Side-chain changes in a nanobody designed against bleomycin resistance protein

The surface of bleomycin resistance protein covered by this nanobody (VHH) consisted of strands and adjoining loops, where aromatic side chains lay among acidic ones. All structures and binding effects described here were computed, and none was measured.

Target sequence: MNLGSITPILRSFNEAQTREFYVDFLGFKVDWEHRFEPGMPLYLQVSRDGCVLHLTEHFGDCSPGGAVRIATDGLDEYHAQLTAKQYKHARPGIEAMPWGSREMSIKDPSGNRLTFVSTEDDA

Starting nanobody sequence: QVQLQESGGGLVQAGGSLRLSCAASGRISDNYLFGWYRQAPGKEREFVATILLPHLTHYADSVKGRFTISRDNAKNTVYLQMNSLKPEDTAVYYCAAVDLLGVSVSYIEEEDFDYWGQGTQVTVSS

Residues were numbered sequentially along each chain, without an antibody numbering scheme. In the starting model, the binder's CDR1 loop met target W32 and H34. CDR2 extended from those rings across target F36 and Y43 to E37 and D61, while CDR3 followed the target from D31 to P38. Each variant carried changes to the binder alone and was built on, and compared with, the incumbent, the best design up to that point.

Variant 1. With P54R and L56P in CDR2, the design scored below the incumbent and was set aside. Binder L56 had rested against target F36, Y43, H58 and D61, and proline kept the ring contacts but no longer reached D61. Position 54 made no lasting contact as either residue. Moving a proline within the loop may have altered its preferred shape, although neither change was tested alone.

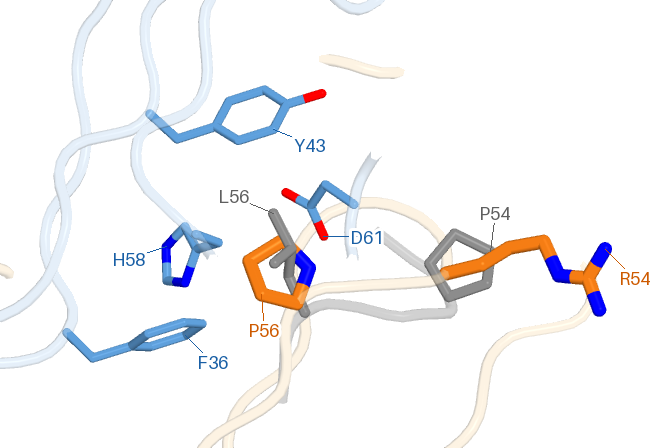
L56P and P54R are shown with target F36, Y43, H58 and D61, with old side chains in gray, new ones in orange and target residues in blue. These views use one predicted model apiece and draw its polar contacts as dashes; the description keeps to bonds found in a majority of the models.

Variant 2. The CDR3 changes L100V and S106Y produced a large predicted loss and were dropped. Binder L100 had covered target W32 and H34, while S106 lay against target E33 and shared a main-chain hydrogen bond with R35. The variant could not be placed reliably, so its contacts were unknown. Valine may have been too short for the rings, or tyrosine too bulky where the backbones met.

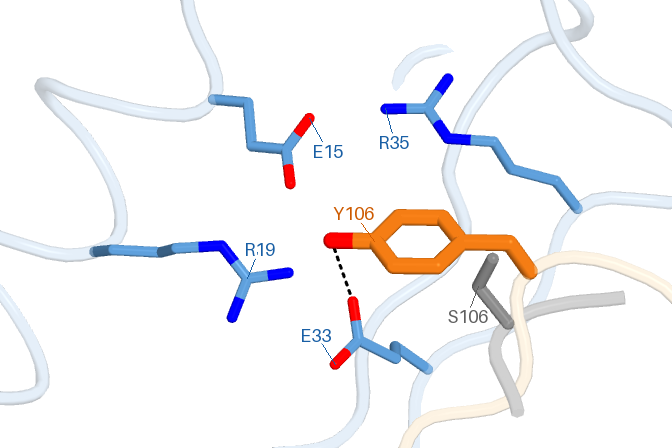
S106Y is shown with target E15, R19, E33 and R35.

Variant 3. Combining N31D, L53R, L56V and L101V decreased predicted affinity sharply, and the incumbent stood. Binder N31 had hydrogen-bonded to target W32, L53 and L56 had both met target Y43, and L101 had lain over target D31 and W32. No dependable binding mode emerged. Adding charges beside aromatic rings while shortening leucines plausibly eroded the nonpolar contact.

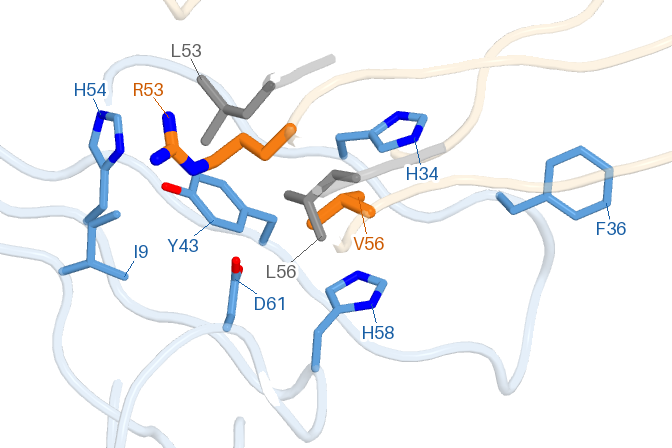
L56V and L53R are shown with target residues including F36, Y43, H58 and D61.

Variant 4. A design carrying D30W, N31M, L101W and Y107V ranked far lower and was discarded. Binder N31 and L101 had flanked target W32, which binder D30 only grazed, and Y107 had met target F36, E37 and P38. The new complex was too uncertain to interpret. Crowding around W32 by the added tryptophans was one possible cause, but no single change could be blamed.

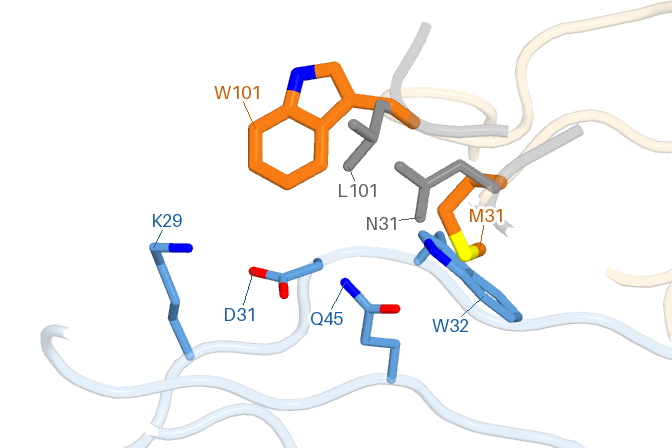
L101W and N31M are overlaid on the earlier design's pose, with target K29, D31, W32 and Q45.

Variant 5. L52Y with L101R scored far below the incumbent, and neither was kept. Binder L52 had sat among target W32, H34 and Y43, and L101 beside target D31 and W32. Although arginine could in principle pair with D31, the model gave no trustworthy placement. Tyrosine may have fitted poorly among the rings, and arginine may have covered W32 less well than leucine.

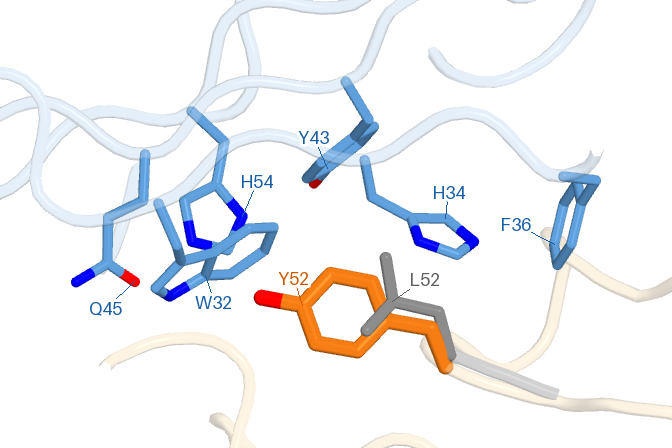
L52Y is overlaid on the earlier design's pose, with target residues including W32, H34, F36 and Y43.

Variant 6. The CDR1 pair N31W and L33T brought a large predicted loss, leaving the incumbent in place. Binder N31 had supplied a hydrogen bond to target W32, and L33 a nonpolar contact with target H34. How the variant would sit remained unresolved. Tryptophan may have been too large at position 31, and the small, polar threonine a poor cover for the histidine ring.

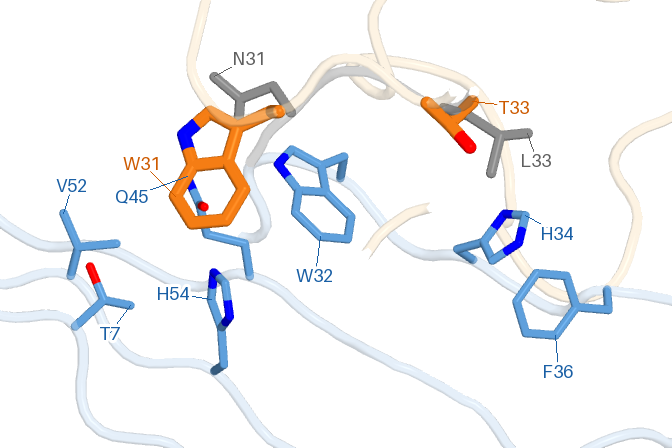
N31W and L33T are overlaid on the earlier design's pose, with target residues including W32, H34 and F36.

Variant 7. Together, L56M, H58V, Y107V and I108Q were expected to reduce affinity greatly and were not retained. Binder L56, H58 and Y107 had all touched target F36, with binder H58 also hydrogen-bonded to target E37, while I108 only brushed target H34 and R35. No reliable arrangement was found. Valine at 58 could not supply a side-chain hydrogen bond, and reshaping so much of the surface around F36 may have added to the cost.

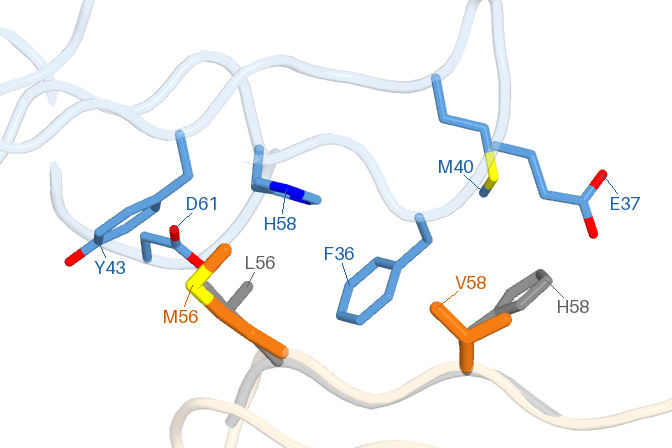
L56M and H58V are overlaid on the earlier design's pose, with target F36, E37, M40, Y43, H58 and D61.

Variant 8. With Y107V and I108V in CDR3, the design ranked higher and became the incumbent. Binder V107 kept the tyrosine's contacts with target E37 and P38 and exchanged F36 for R35, while position 108 stayed at the fringe of target H34 and R35. A compact side chain may have suited this target loop better, though the two changes were not separated. Y107V had also appeared in variants 4 and 7, which suggested that its companions there drove those losses.

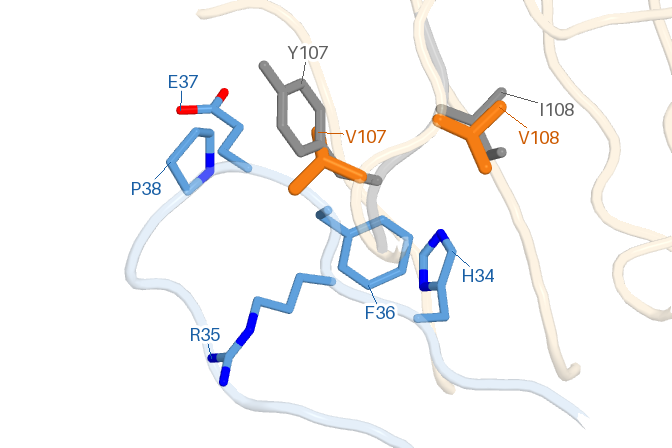
Y107V and I108V are shown with target H34, R35, F36, E37 and P38.

Variant 9. H58T in CDR2 and L100K in CDR3 lowered predicted affinity steeply and were rejected. Binder K100 still lay over target W32 and H34 and added hydrogen bonds to H34 and the E33 backbone. Binder T58, however, kept only target F36, giving up M40 and the hydrogen-bonded E37. Elsewhere, binder L52 lost target Y43, and binder H55 and L56 no longer sat closely against target D61. The new hydrogen bonds apparently could not offset these losses.

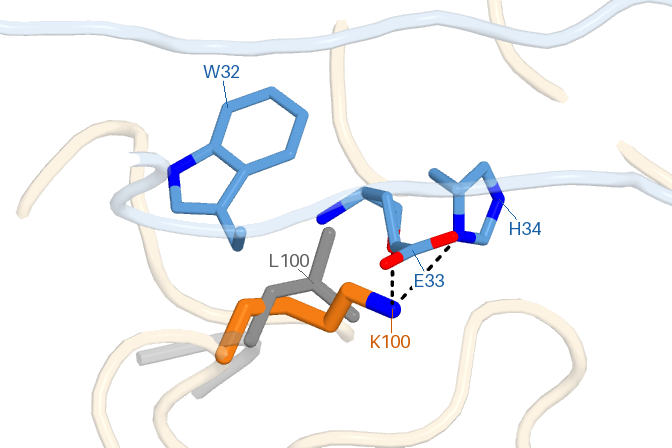
L100K is shown with target W32, E33 and H34.

Variant 10. The set L52I, L53H, S106Y and V108L scored far below the incumbent and went no further. Binder L52 and L53 had both met target Y43, S106 had paired with the backbone of target R35, and V108 had been marginal. The variant's position on the target was uncertain. It shared S106Y with variant 2, consistent with limited room at 106, but other changes accompanied the tyrosine both times.

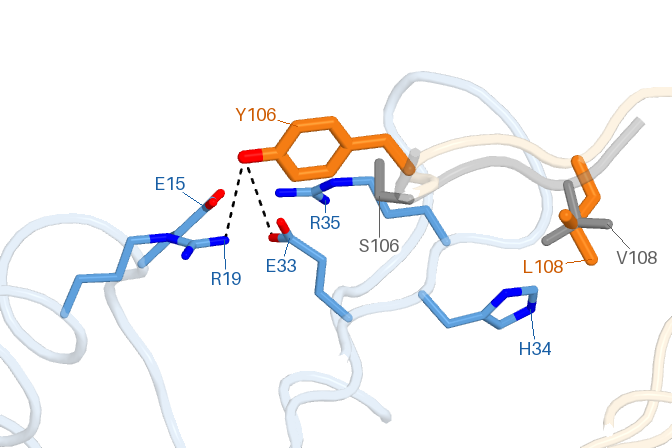
S106Y and V108L are shown with target E15, R19, E33, H34 and R35.

Variant 11. N31S, H55R, H58Y and F113Y, spread over all three CDRs, gave a predicted gain and were carried forward. Binder R55 formed a salt bridge with target D61 in place of histidine's hydrogen bond. Binder Y58 preserved the contacts with target F36, E37 and M40, including the hydrogen bond to E37. S31 still touched target W32 but lost its hydrogen bond, and position 113 made no persistent contact. Binder L52 also lost target Y43, and L56 lost target D61. The charge pair was a plausible source of the gain but was not isolated.

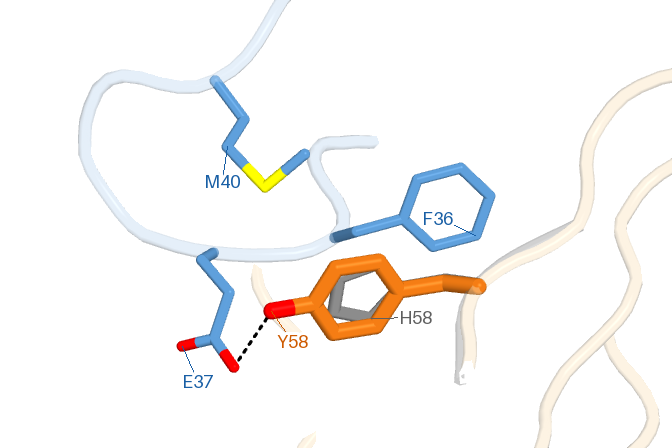
H58Y is shown with target F36, E37 and M40.

Variant 12. After S31N, R55H, V107Y and Y113M, the design ranked far lower, and the incumbent was kept. The first three changes restored starting residues and their contacts: binder N31 hydrogen-bonded to target W32, H55 traded the salt bridge with target D61 for a hydrogen bond, and Y107 met target F36 instead of R35. The result was consistent with a preference for R55 and V107, although M113, which had no stable target contact, might have disturbed CDR3 indirectly.

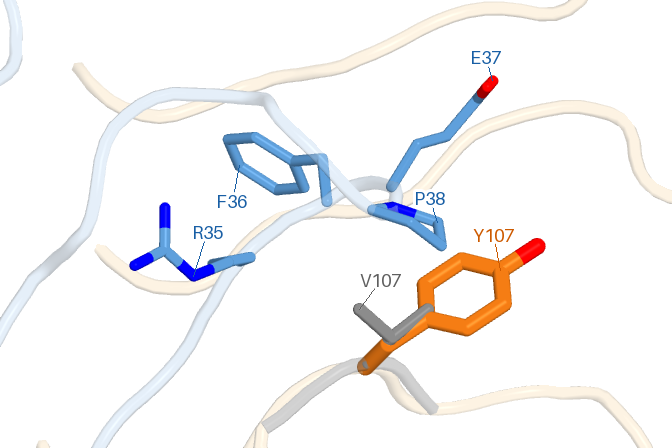
V107Y is shown with target R35, F36, E37 and P38.

Variant 13. L52V and V108L were expected to reduce affinity substantially and were not adopted. Binder V52 retained target H34 but lost W32, and L108 gave up valine's faint contact with target H34 and R35. Since position 108 had been peripheral, the likelier explanation was that valine at 52 was too short to span the target rings.

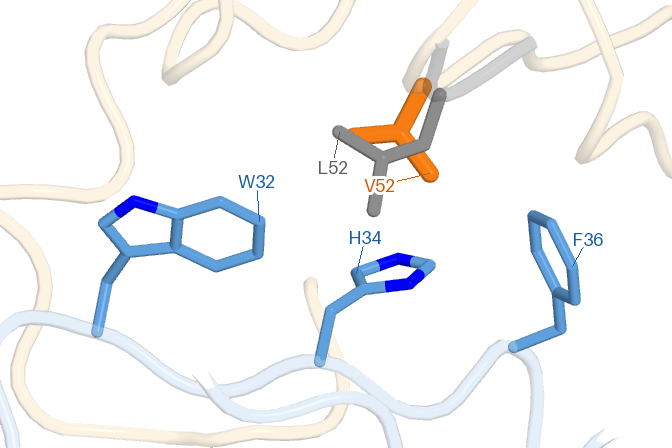
L52V is shown with target W32, H34 and F36.

Variant 14. With L52F and S106T, predicted affinity decreased, so the incumbent remained. Binder F52 added target F36 and Y43 to W32 and H34. T106 kept serine's contacts, including the main-chain bond to target R35, and gained a hydrogen bond to target E33 and closer contact with R35. These richer contacts did not explain the loss.

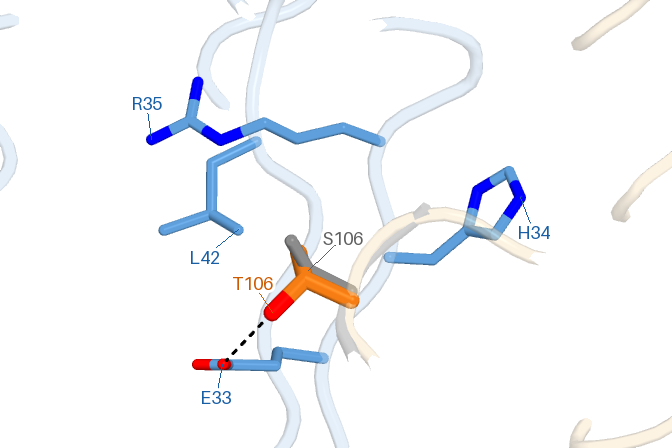
S106T is shown with target E33, H34, R35 and L42.

Variant 15. P54E in CDR2 and E109R in CDR3 increased predicted affinity, and both were retained. Binder E109 had made no lasting target contact, whereas R109 formed a salt bridge with target E37. Position 54 still had no steady partner, but binder L52 regained target Y43. Replacing a like charge with an opposite one near E37 probably helped, although removing the proline may also have let CDR2 settle differently.

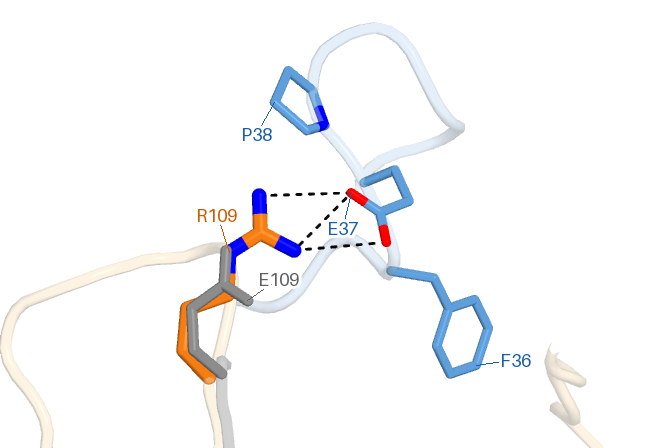
E109R is shown with target F36, E37 and P38.

Variant 15 was the best design overall and ranked far higher than the start, with a confidently predicted interface. It carried N31S, P54E, H55R, H58Y, Y107V, I108V, E109R and F113Y.

Final nanobody sequence: QVQLQESGGGLVQAGGSLRLSCAASGRISDSYLFGWYRQAPGKEREFVATILLERLTYYADSVKGRFTISRDNAKNTVYLQMNSLKPEDTAVYYCAAVDLLGVSVSVVREEDYDYWGQGTQVTVSS

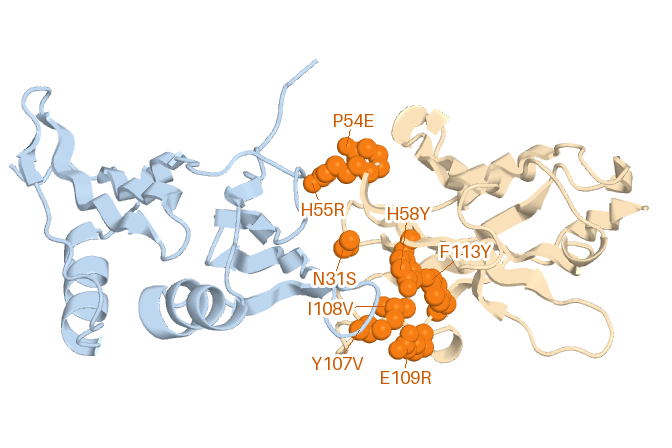
The final complex is shown with the target in pale blue, the binder in pale orange and the side chains that differ from the start as orange spheres.

The predictions favored a binder that covered the target's W32, H34, F36 and Y43 with leucines, at binder positions 33, 52, 53, 56, 100 and 101, supported by T50 against F36. Around this core they favored arginines at 55 and 109, facing target D61 and E37, and a polar aromatic residue at 58 that reached target F36, E37 and M40. Compact side chains suited the remaining sites: serine at 31 beside target W32, serine at 106 where the backbones paired, and valine at 107 against the target loop. Because changes always came in groups, each preference was an inference. Designs ranked lower when they replaced core leucines with shorter, bulkier or charged residues, put large side chains at 31 or 106, or removed the ring at 58, and added contacts alone did not ensure a predicted gain.